# Antibody Fv design against a PqqD family protein

The target is a PqqD family protein from the Terrabacteria group, possibly a single domain of it.

Target sequence: MKIKEGFLLRKMDGMGVVAPVGKASERFNGMATLNETGILLWETMQRETSRQGLIQALLAAYEVSEERAAQDVDAFLHKAREAGLVEE

Starting Fv: VH: QVQLQESGPGLVKPSETLSVTCTVSGGSLLIYGYASGWIRQPPGKGLEWIGSIDHSGSTDYNPSLKSRVTISVDTSKNQFSLKLSSVTAADTAVYYCARARHLKNIHDPNRSTLYFQHWGQGTLVTVSS VL: DIQMTQSPSTLSASVGDSVTITCRASQSISDYLAWYQQKPGKAPKLLIYKASNLASGVPSRFSGSGSGTEFTLTISSLQPDDFATYYCQQSWDSPVTFGQGTKLEIK

The predicted pose of the binder on its target:
């Protein structure tokens, strides 16, 4: 799974702002915000990855339990799928 | 394997700027979970942390040196550099660059585990007329 | 700033002995502590991270313990290669600070 093409991430003050560009702007209107862990997961999903790959990315960058990392990944994926951003 | 090598002038005149560059091989700069740091050791004395730069390019400096120190990265050369302005004899030391494992606490982002896994060999910089 | 105080400042021991070096923090640092070994003319070498985890390639005769304000480094069955200076380091709060060092000398 990965993030669909056509979105630009801009980082500022520890936050990420994601906006559609090009063809994606025809289907998506507005911007989304990402916290620091959301930025890492978004960037990891710029290439084909798995749920476990996303968990490992959090474990590699943060002092966090595997259980909590899995919860954060599942919440991110739920939000991203609901928004129609994920290419399965 | 990650290797670090310091380079720069070994002699600096008082009031001038001390400059040391660290060349990294076997690993990239600005990687999540890592930081790049500078530590110094006056001859026969202990270790003093100067500062570090994290994966985002954000710097953290020792307050005792903050007004005089700049750490920067050149990703095209895989190098990071230290500049320390207005030096005195008290700045005579061995200067080490190091690569640190840097794990932020997800529940308390003001806390992080930081430990220096890989060190350069160090370079002596003498401040003298 | 968090002050890290090591004791003793100098320790004399013989090959085969077991020794303990203590590091005390001026406030609680949880387990945000590392130990380093340094030989003359060489860079420090990481031994222990997060108070008790052995770094890769470090012999198992080295062990660390403690949390909060009191930490120990134990070296069992000393070898000739273990005579060096040892530093603790905290990362709980900026600035990162090191202990003043403990010199382990051959008796």
């Amino acid at each position: 799974m990965k993030i669909k093409e056509g979105f630009l991430l801009r980082k500022m003050d520890g936050m990420g702002v994601v906006a559609p560009v090009g063809k994606a702007s025809e289907r998506f209107n507005g911007m989304a915000t990402l916290n620091e862990t959301g930025i890492l997961l978004w960037e990891t999903m710029q290439r084909e990855t798995s749920r476990q790959g996303l968990i490992q990315a959090l474990l590699a960058a943060y002092e966090v339990s595997e259980e909590r990392a899995a919860q954060d990944v599942d919440a991110f994926l739920h939000k991203a799928r609901e928004a129609g951003l994920v290419e399965e | 394997q990650v290797q670090l090598q310091e380079s720069g002038p070994g002699l600096v005149k008082p009031s001038e700027t001390l400059s040391v560059t660290c060349t990294v091989s076997g690993g990239s700069l600005l990687i999540y979970g890592y930081a790049s740091g500078w530590i110094r050791q006056p001859p026969g004395k202990g270790l003093e942390w100067i500062g570090s730069i994290d994966h985002s390019g954000s710097t953290d400096y020792n307050p005792s040196l903050k007004s005089r120190v700049t750490i920067s990265v050149d990703t095209s050369k895989n190098q990071f550099s230290l500049k320390l302005s207005s030096v005195t004899a008290a700045d005579t030391a061995v200067y080490y660059c190091a690569r640190a494992r840097h794990l932020k606490n997800i529940h308390d982002p003001n806390r992080s585990t930081l430990y220096f896994q890989h060190w350069g060999q160090g370079t002596l910089v003498t401040v003298s007329s | 700033d968090i002050q890290m105080t090591q004791s003793p400042s100098t320790l004399s021991a013989s090959v085969g002995d077991s020794v303990t070096i203590t590091c005390r923090a001026s406030q609680s640092i949880s387990d945000y502590l590392a130990w380093y070994q340094q030989k003359p003319g060489k860079a420090p070498k990481l031994l222990i991270y997060k108070a008790s985890n052995l770094a890769s390639g470090v012999p198992s005769r080295f062990s660390g313990s403690g949390s909060g304000t009191e930490f120990t480094l134990t070296i069992s069955s000393l070898q000739p290669d273990d005579f060096a200076t040892y530093y603790c380091q905290q990362s709980w709060d900026s600035p990162v600070t090191f202990g003043q060092g403990t010199k382990l000398e051959i008796k």

All structures here are modeled, and every effect on binding is a prediction drawn from them, not a measurement.

Trial 1. VH H102F (numbering runs sequentially along each chain) changes a CDR-H3 histidine that only grazes target A61. With the starting design as the baseline, the variant's predicted affinity is about level, and the substitution is not kept. Phenylalanine makes the same glancing contact, so the position probably offers a hydrophobic ring little surface to bury.

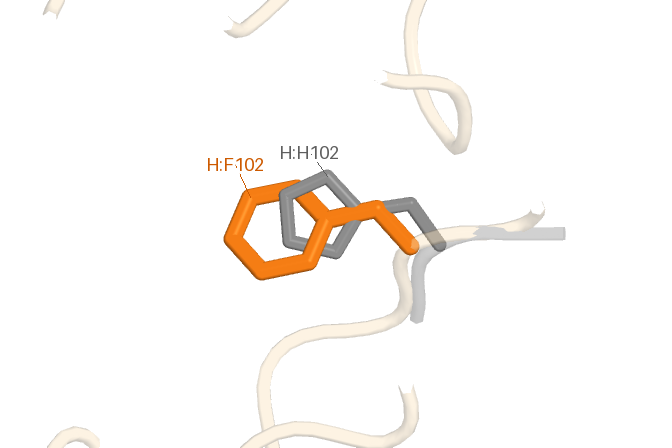
VH H102F, with the old side chain gray and the new one orange; target residues, blue in these close-ups, are too distant to appear here. The close-ups each come from a single predicted structure, whose polar contacts are dashed; some don't hold up in repeat predictions, and the text doesn't count them.

Trial 2. VH I106T replaces a CDR-H3 isoleucine that lies against target T37, Y62 and V64. If this substitution were made, binding would probably be compromised, so the baseline stands. The variant cannot be placed reliably on the target, leaving its contacts unknown. Threonine is smaller and more polar, and plausibly covers this largely nonpolar patch less well.

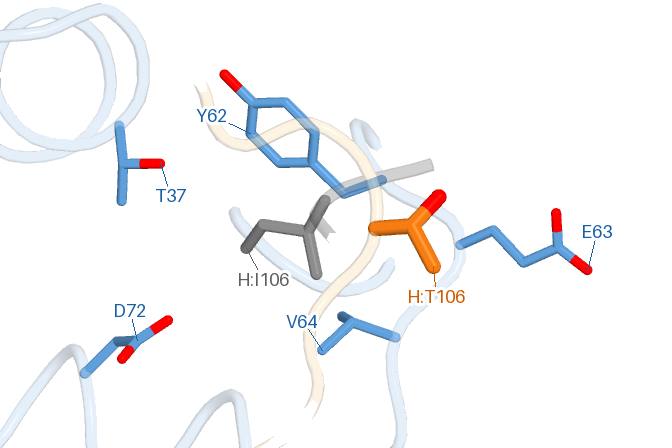
VH I106T beside target T37, Y62, E63, V64 and D72.

Trial 3. VH R101N alters a CDR-H3 arginine that hydrogen-bonds to the backbone of target A60. The predicted effect on binding is unfavorable, and arginine stays. Again the binding arrangement is uncertain. Asparagine can donate hydrogen bonds, but may be too short to reach the carbonyl of this helical residue.

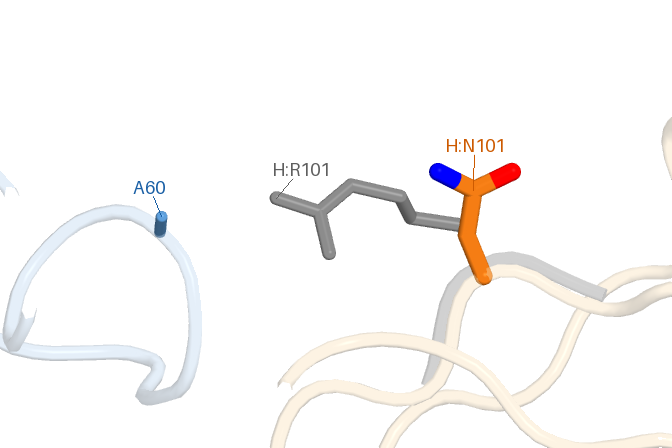
VH R101N beside target A60.

Trial 4. VL K50P replaces the CDR-L2 lysine that forms a salt bridge with target E63. The variant is predicted to underperform the baseline and is dropped. Its position on the target is poorly defined. Proline removes the positive charge and also constrains the backbone, and either change could be responsible.

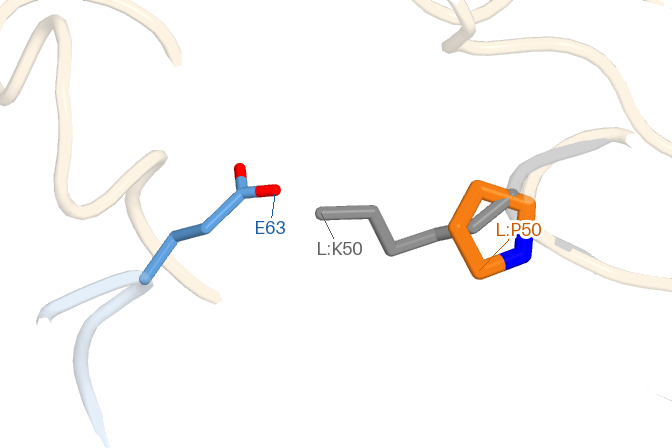
VL K50P, overlaid on the baseline's pose, with target E63.

Trial 5. VH I106Y returns to the isoleucine resting on target T37, Y62 and V64. Predicted affinity rises, and the variant becomes the baseline. Tyrosine keeps those contacts, extends to target R68 and D72 on a neighboring helix, and hydrogen-bonds to D72. The site seems to suit a long aromatic side chain whose ring covers the nonpolar surface while its hydroxyl meets a carboxylate at the far edge.

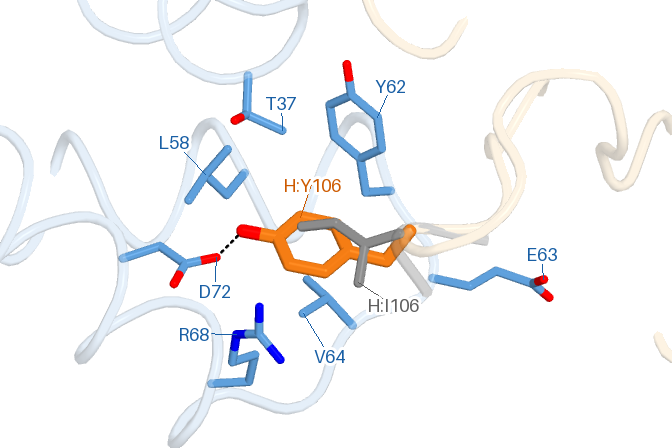
VH I106Y among target T37, Y62, V64, R68 and D72.

Trial 6. VH Y32V changes a CDR-H1 tyrosine that sits against target L40 and A61 and hydrogen-bonds to target E43. With this substitution, binding would probably improve, and it is carried forward alongside VH Y106. Valine retains the contacts with L40 and A61 but gives up the hydrogen bond. A compact hydrophobic group may fit this helical surface more comfortably, though the contacts alone do not account for the gain.

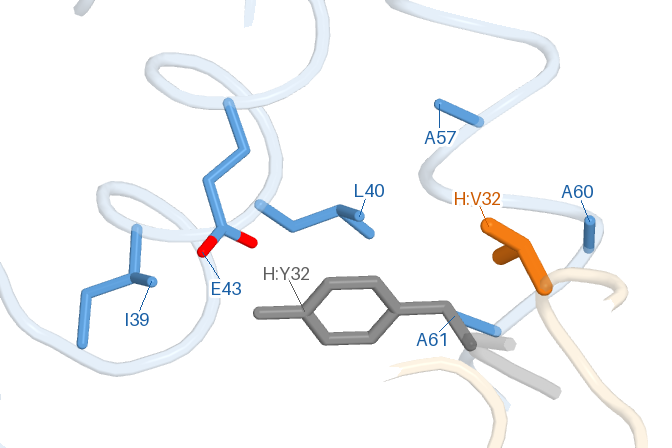
VH Y32V near target L40, E43 and A61.

Trial 7. VH R101V puts a short, branched side chain in place of the arginine bonded to the backbone of target A60. The computed effect on binding is unfavorable, so the baseline is unchanged. Valine makes no lasting contact with the target. Together with the asparagine result, this suggests that the position needs both reach and a hydrogen-bond donor.

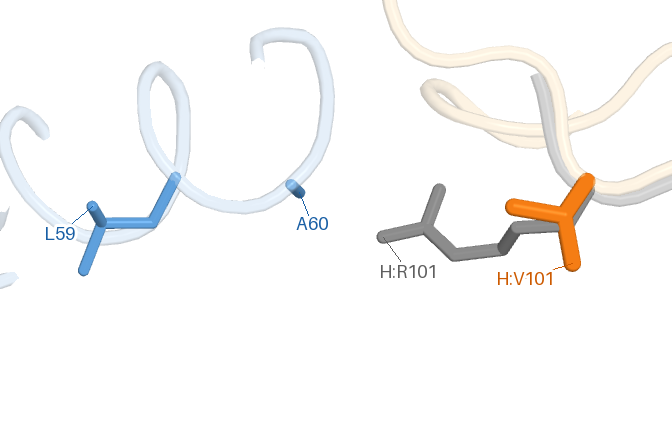
VH R101V near target L59 and A60.

Trial 8. VH Y106I restores the original isoleucine, now with VH V32 present, in place of the tyrosine spanning target T37, Y62, V64, R68 and D72. The variant is predicted to fall far below the baseline and is discarded. Isoleucine still touches T37, Y62 and V64, but loses R68 and D72, including the hydrogen bond. That outer part of the site likely supplies much of tyrosine's advantage.

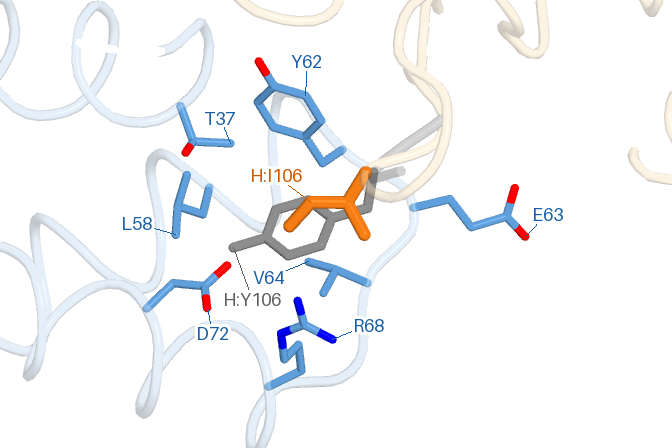
VH Y106I among target T37, Y62, V64, R68 and D72.

Trial 9. VH Y106L exchanges the same tyrosine, with its packing from target T37 to D72 and its bond to D72, for leucine. Predicted affinity drops sharply, and tyrosine is retained. Leucine contacts only target Y62 and V64. Hydrophobicity alone appears insufficient, since neither aliphatic isomer has the length or the polar tip to engage D72.

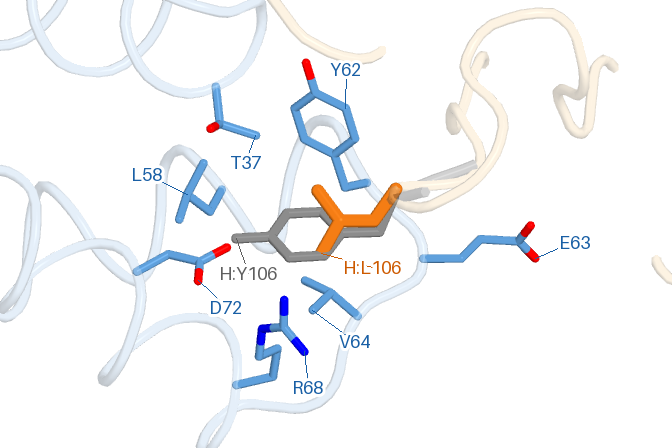
VH Y106L with target T37, Y62, V64, R68 and D72.

Trial 10. VH G57R adds a long, charged side chain at a CDR-H2 glycine that has no stable contact with the target. Binding would probably be much the same, and the baseline keeps glycine. The arginine finds no consistent partner either, which suggests that the position lies outside the interface.

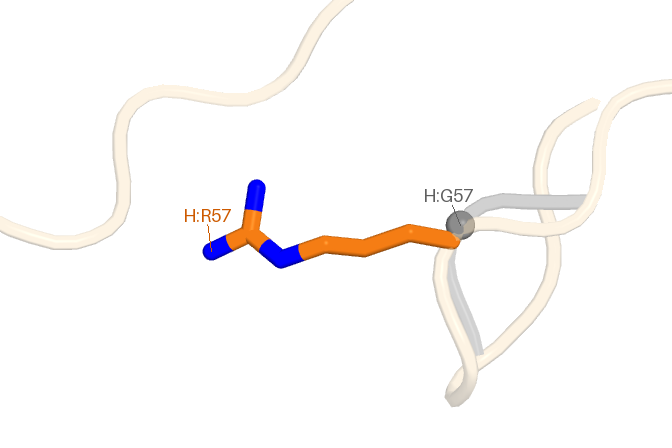
VH G57R, with no target residue near enough to draw.

Trial 11. VH H102N replaces the histidine that, in the present baseline, brushes target A60 and A61. The predicted effect on binding is neutral, and the substitution is not adopted. Asparagine just skims A61. Histidine, phenylalanine and asparagine all fare similarly, so side-chain chemistry seems to matter little here.

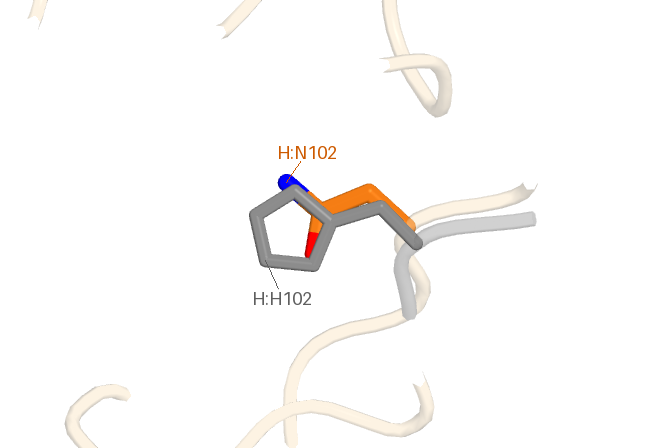
VH H102N, with no target residue within drawing range.

Trial 12. VH L103G removes a CDR-H3 side chain that lies across target A61, Y62 and E63, where a helix runs into a loop. The variant is predicted to bind less well than the baseline and is set aside. Glycine makes only faint contact with A61 and E63, and VL Y32 loses its hydrogen bond to target E63. VH R101 gains hydrogen bonds to the backbone of target L59 and Y62, and VH T113 settles against E63. These adjustments apparently fail to make up for leucine's fit.

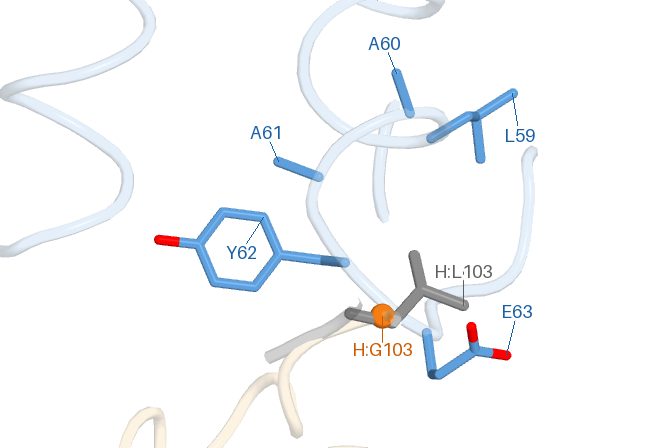
VH L103G beside target A60, A61, Y62 and E63.

Trial 13. VH Q117D introduces a negative charge near the end of CDR-H3, where glutamine has no persistent target contact. Predicted affinity is roughly unchanged, and glutamine stays. Aspartate also remains clear of the target, probably too far away for its charge to matter.

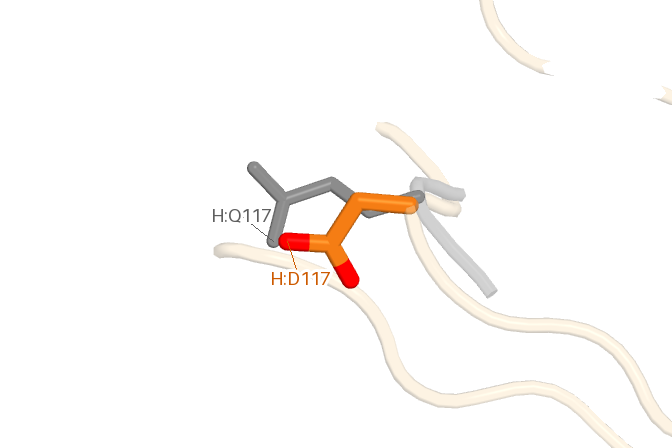
VH Q117D, with no target residue close enough to show.

Trial 14. VH K104W replaces a CDR-H3 lysine that forms a salt bridge with target E36, rests on target Y62, and makes backbone-to-backbone hydrogen bonds with target A61 and E63. With this substitution, binding would probably be severely compromised, so it is rejected. Tryptophan preserves the backbone bonds and the Y62 contact, but the salt bridge disappears, the Fv shifts on the target, and VL Y32 no longer bonds to E63. The lost charge pair is a likely cause, and the bulky ring may contribute.

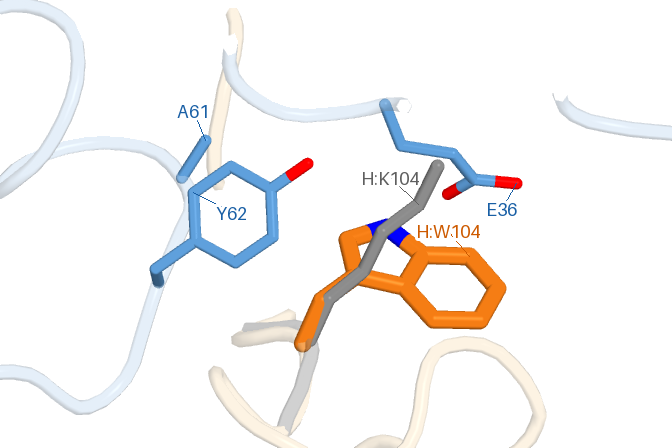
VH K104W near target E36, A61 and Y62.

Trial 15. VH L103Y places an aromatic ring where leucine meets target A61, Y62 and E63. The modeled effect on binding is unfavorable, and leucine remains. Tyrosine touches the same residues, so the contacts do not explain the decline. Since glycine is also worse, the site may prefer a medium-sized aliphatic side chain.

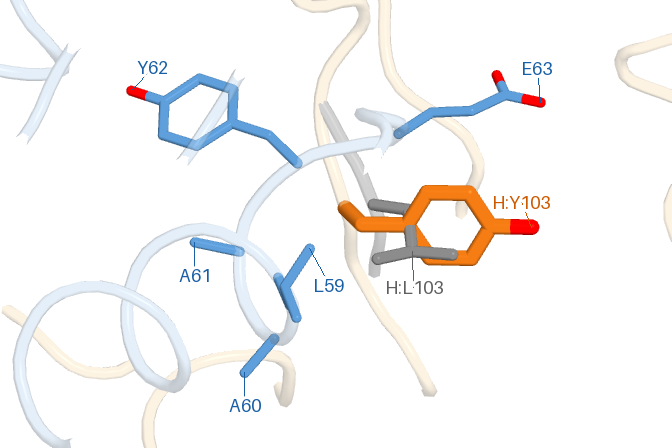
VH L103Y beside target A60, A61, Y62 and E63.

Trial 16. VH T113R changes a CDR-H3 threonine that hydrogen-bonds to target E63 in the starting design but only grazes it in the baseline. The variant is predicted to outperform the baseline and takes its place. Arginine forms a salt bridge with E63, while VL K50 loses its own bridge to that residue and VH L103 comes off target A61. The glutamate thus exchanges partners, and the gain may reflect a better-placed pairing with the long guanidinium-tipped side chain.

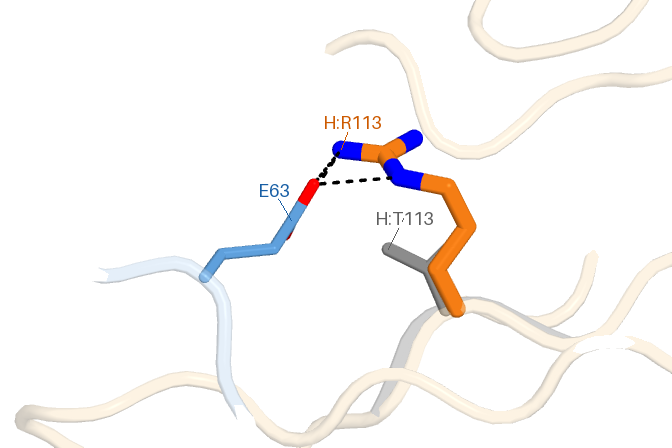
VH T113R with target E63.

Trial 17. VH Y106G strips away the side chain that covers target T37, Y62, V64 and R68 and bonds to target D72. Predicted affinity falls steeply, and the baseline holds. Glycine is left with a backbone-to-backbone hydrogen bond to target E63, and VH L103 regains contact with target A61. Neither seems able to replace the ring's broad packing and its bond to D72.

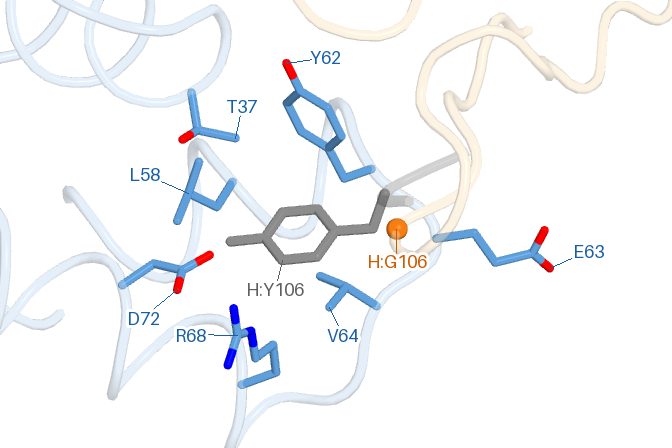
VH Y106G with target T37, Y62, E63, V64, R68 and D72.

Trial 18. VH G57R is tried again, now with VH R113 present, at the glycine that still has no regular contact with the target. Binding would probably be essentially unaffected, and the substitution is not kept. As before, arginine does not engage the target, consistent with a position away from the binding surface.

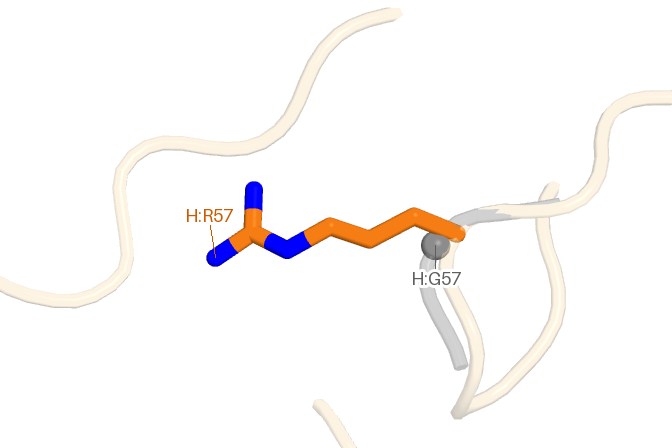
VH G57R, with no target residue near enough to appear.

The best design overall is the baseline set in trial 16, carrying VH Y32V, I106Y and T113R with VL unchanged. It is predicted to bind far better than the starting Fv, although confidence in its modeled interface is only moderate.

Final Fv: VH: QVQLQESGPGLVKPSETLSVTCTVSGGSLLIVGYASGWIRQPPGKGLEWIGSIDHSGSTDYNPSLKSRVTISVDTSKNQFSLKLSSVTAADTAVYYCARARHLKNYHDPNRSRLYFQHWGQGTLVTVSS VL: DIQMTQSPSTLSASVGDSVTITCRASQSISDYLAWYQQKPGKAPKLLIYKASNLASGVPSRFSGSGSGTEFTLTISSLQPDDFATYYCQQSWDSPVTFGQGTKLEIK

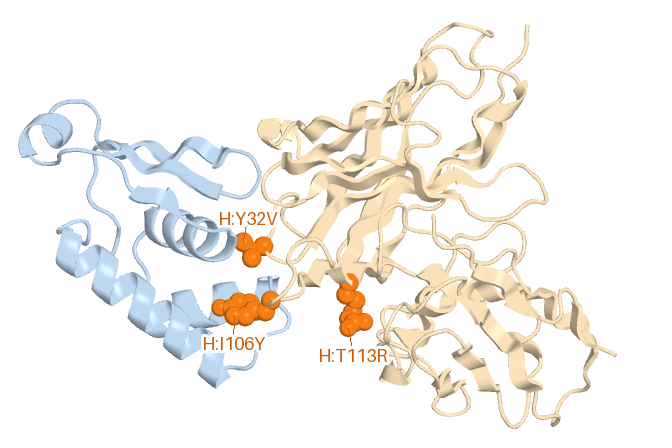
The whole final complex, with the target pale blue, the Fv pale orange, and side chains that differ from the start as orange spheres.

The predictions favor a binder that centers CDR-H3 on the target's Y62, E63 and V64 loop and reaches the helices around it. At VH 106 they favor tyrosine, which packs from target T37 to R68 and hydrogen-bonds to D72. At VH 104 they favor lysine, which pairs with target E36 while its backbone bonds to A61 and E63. Target E63 is best served by arginine at VH 113, accompanied by a hydrogen bond from VL Y32. A long donor such as arginine suits VH 101, opposite the backbone of target A60. Modest hydrophobic side chains complete the interface: leucine at VH 103 against target Y62 and E63, and valine at VH 32 against target L40 and A61.

The predictions argue against smaller or purely aliphatic residues at VH 106, tryptophan at VH 104, short side chains at VH 101, and either glycine or tyrosine at VH 103. Proline at VL 50 is also disfavored, though it is tested only while that lysine still pairs with target E63. The substitutions tried at VH 57, 102 and 117 offer little either way.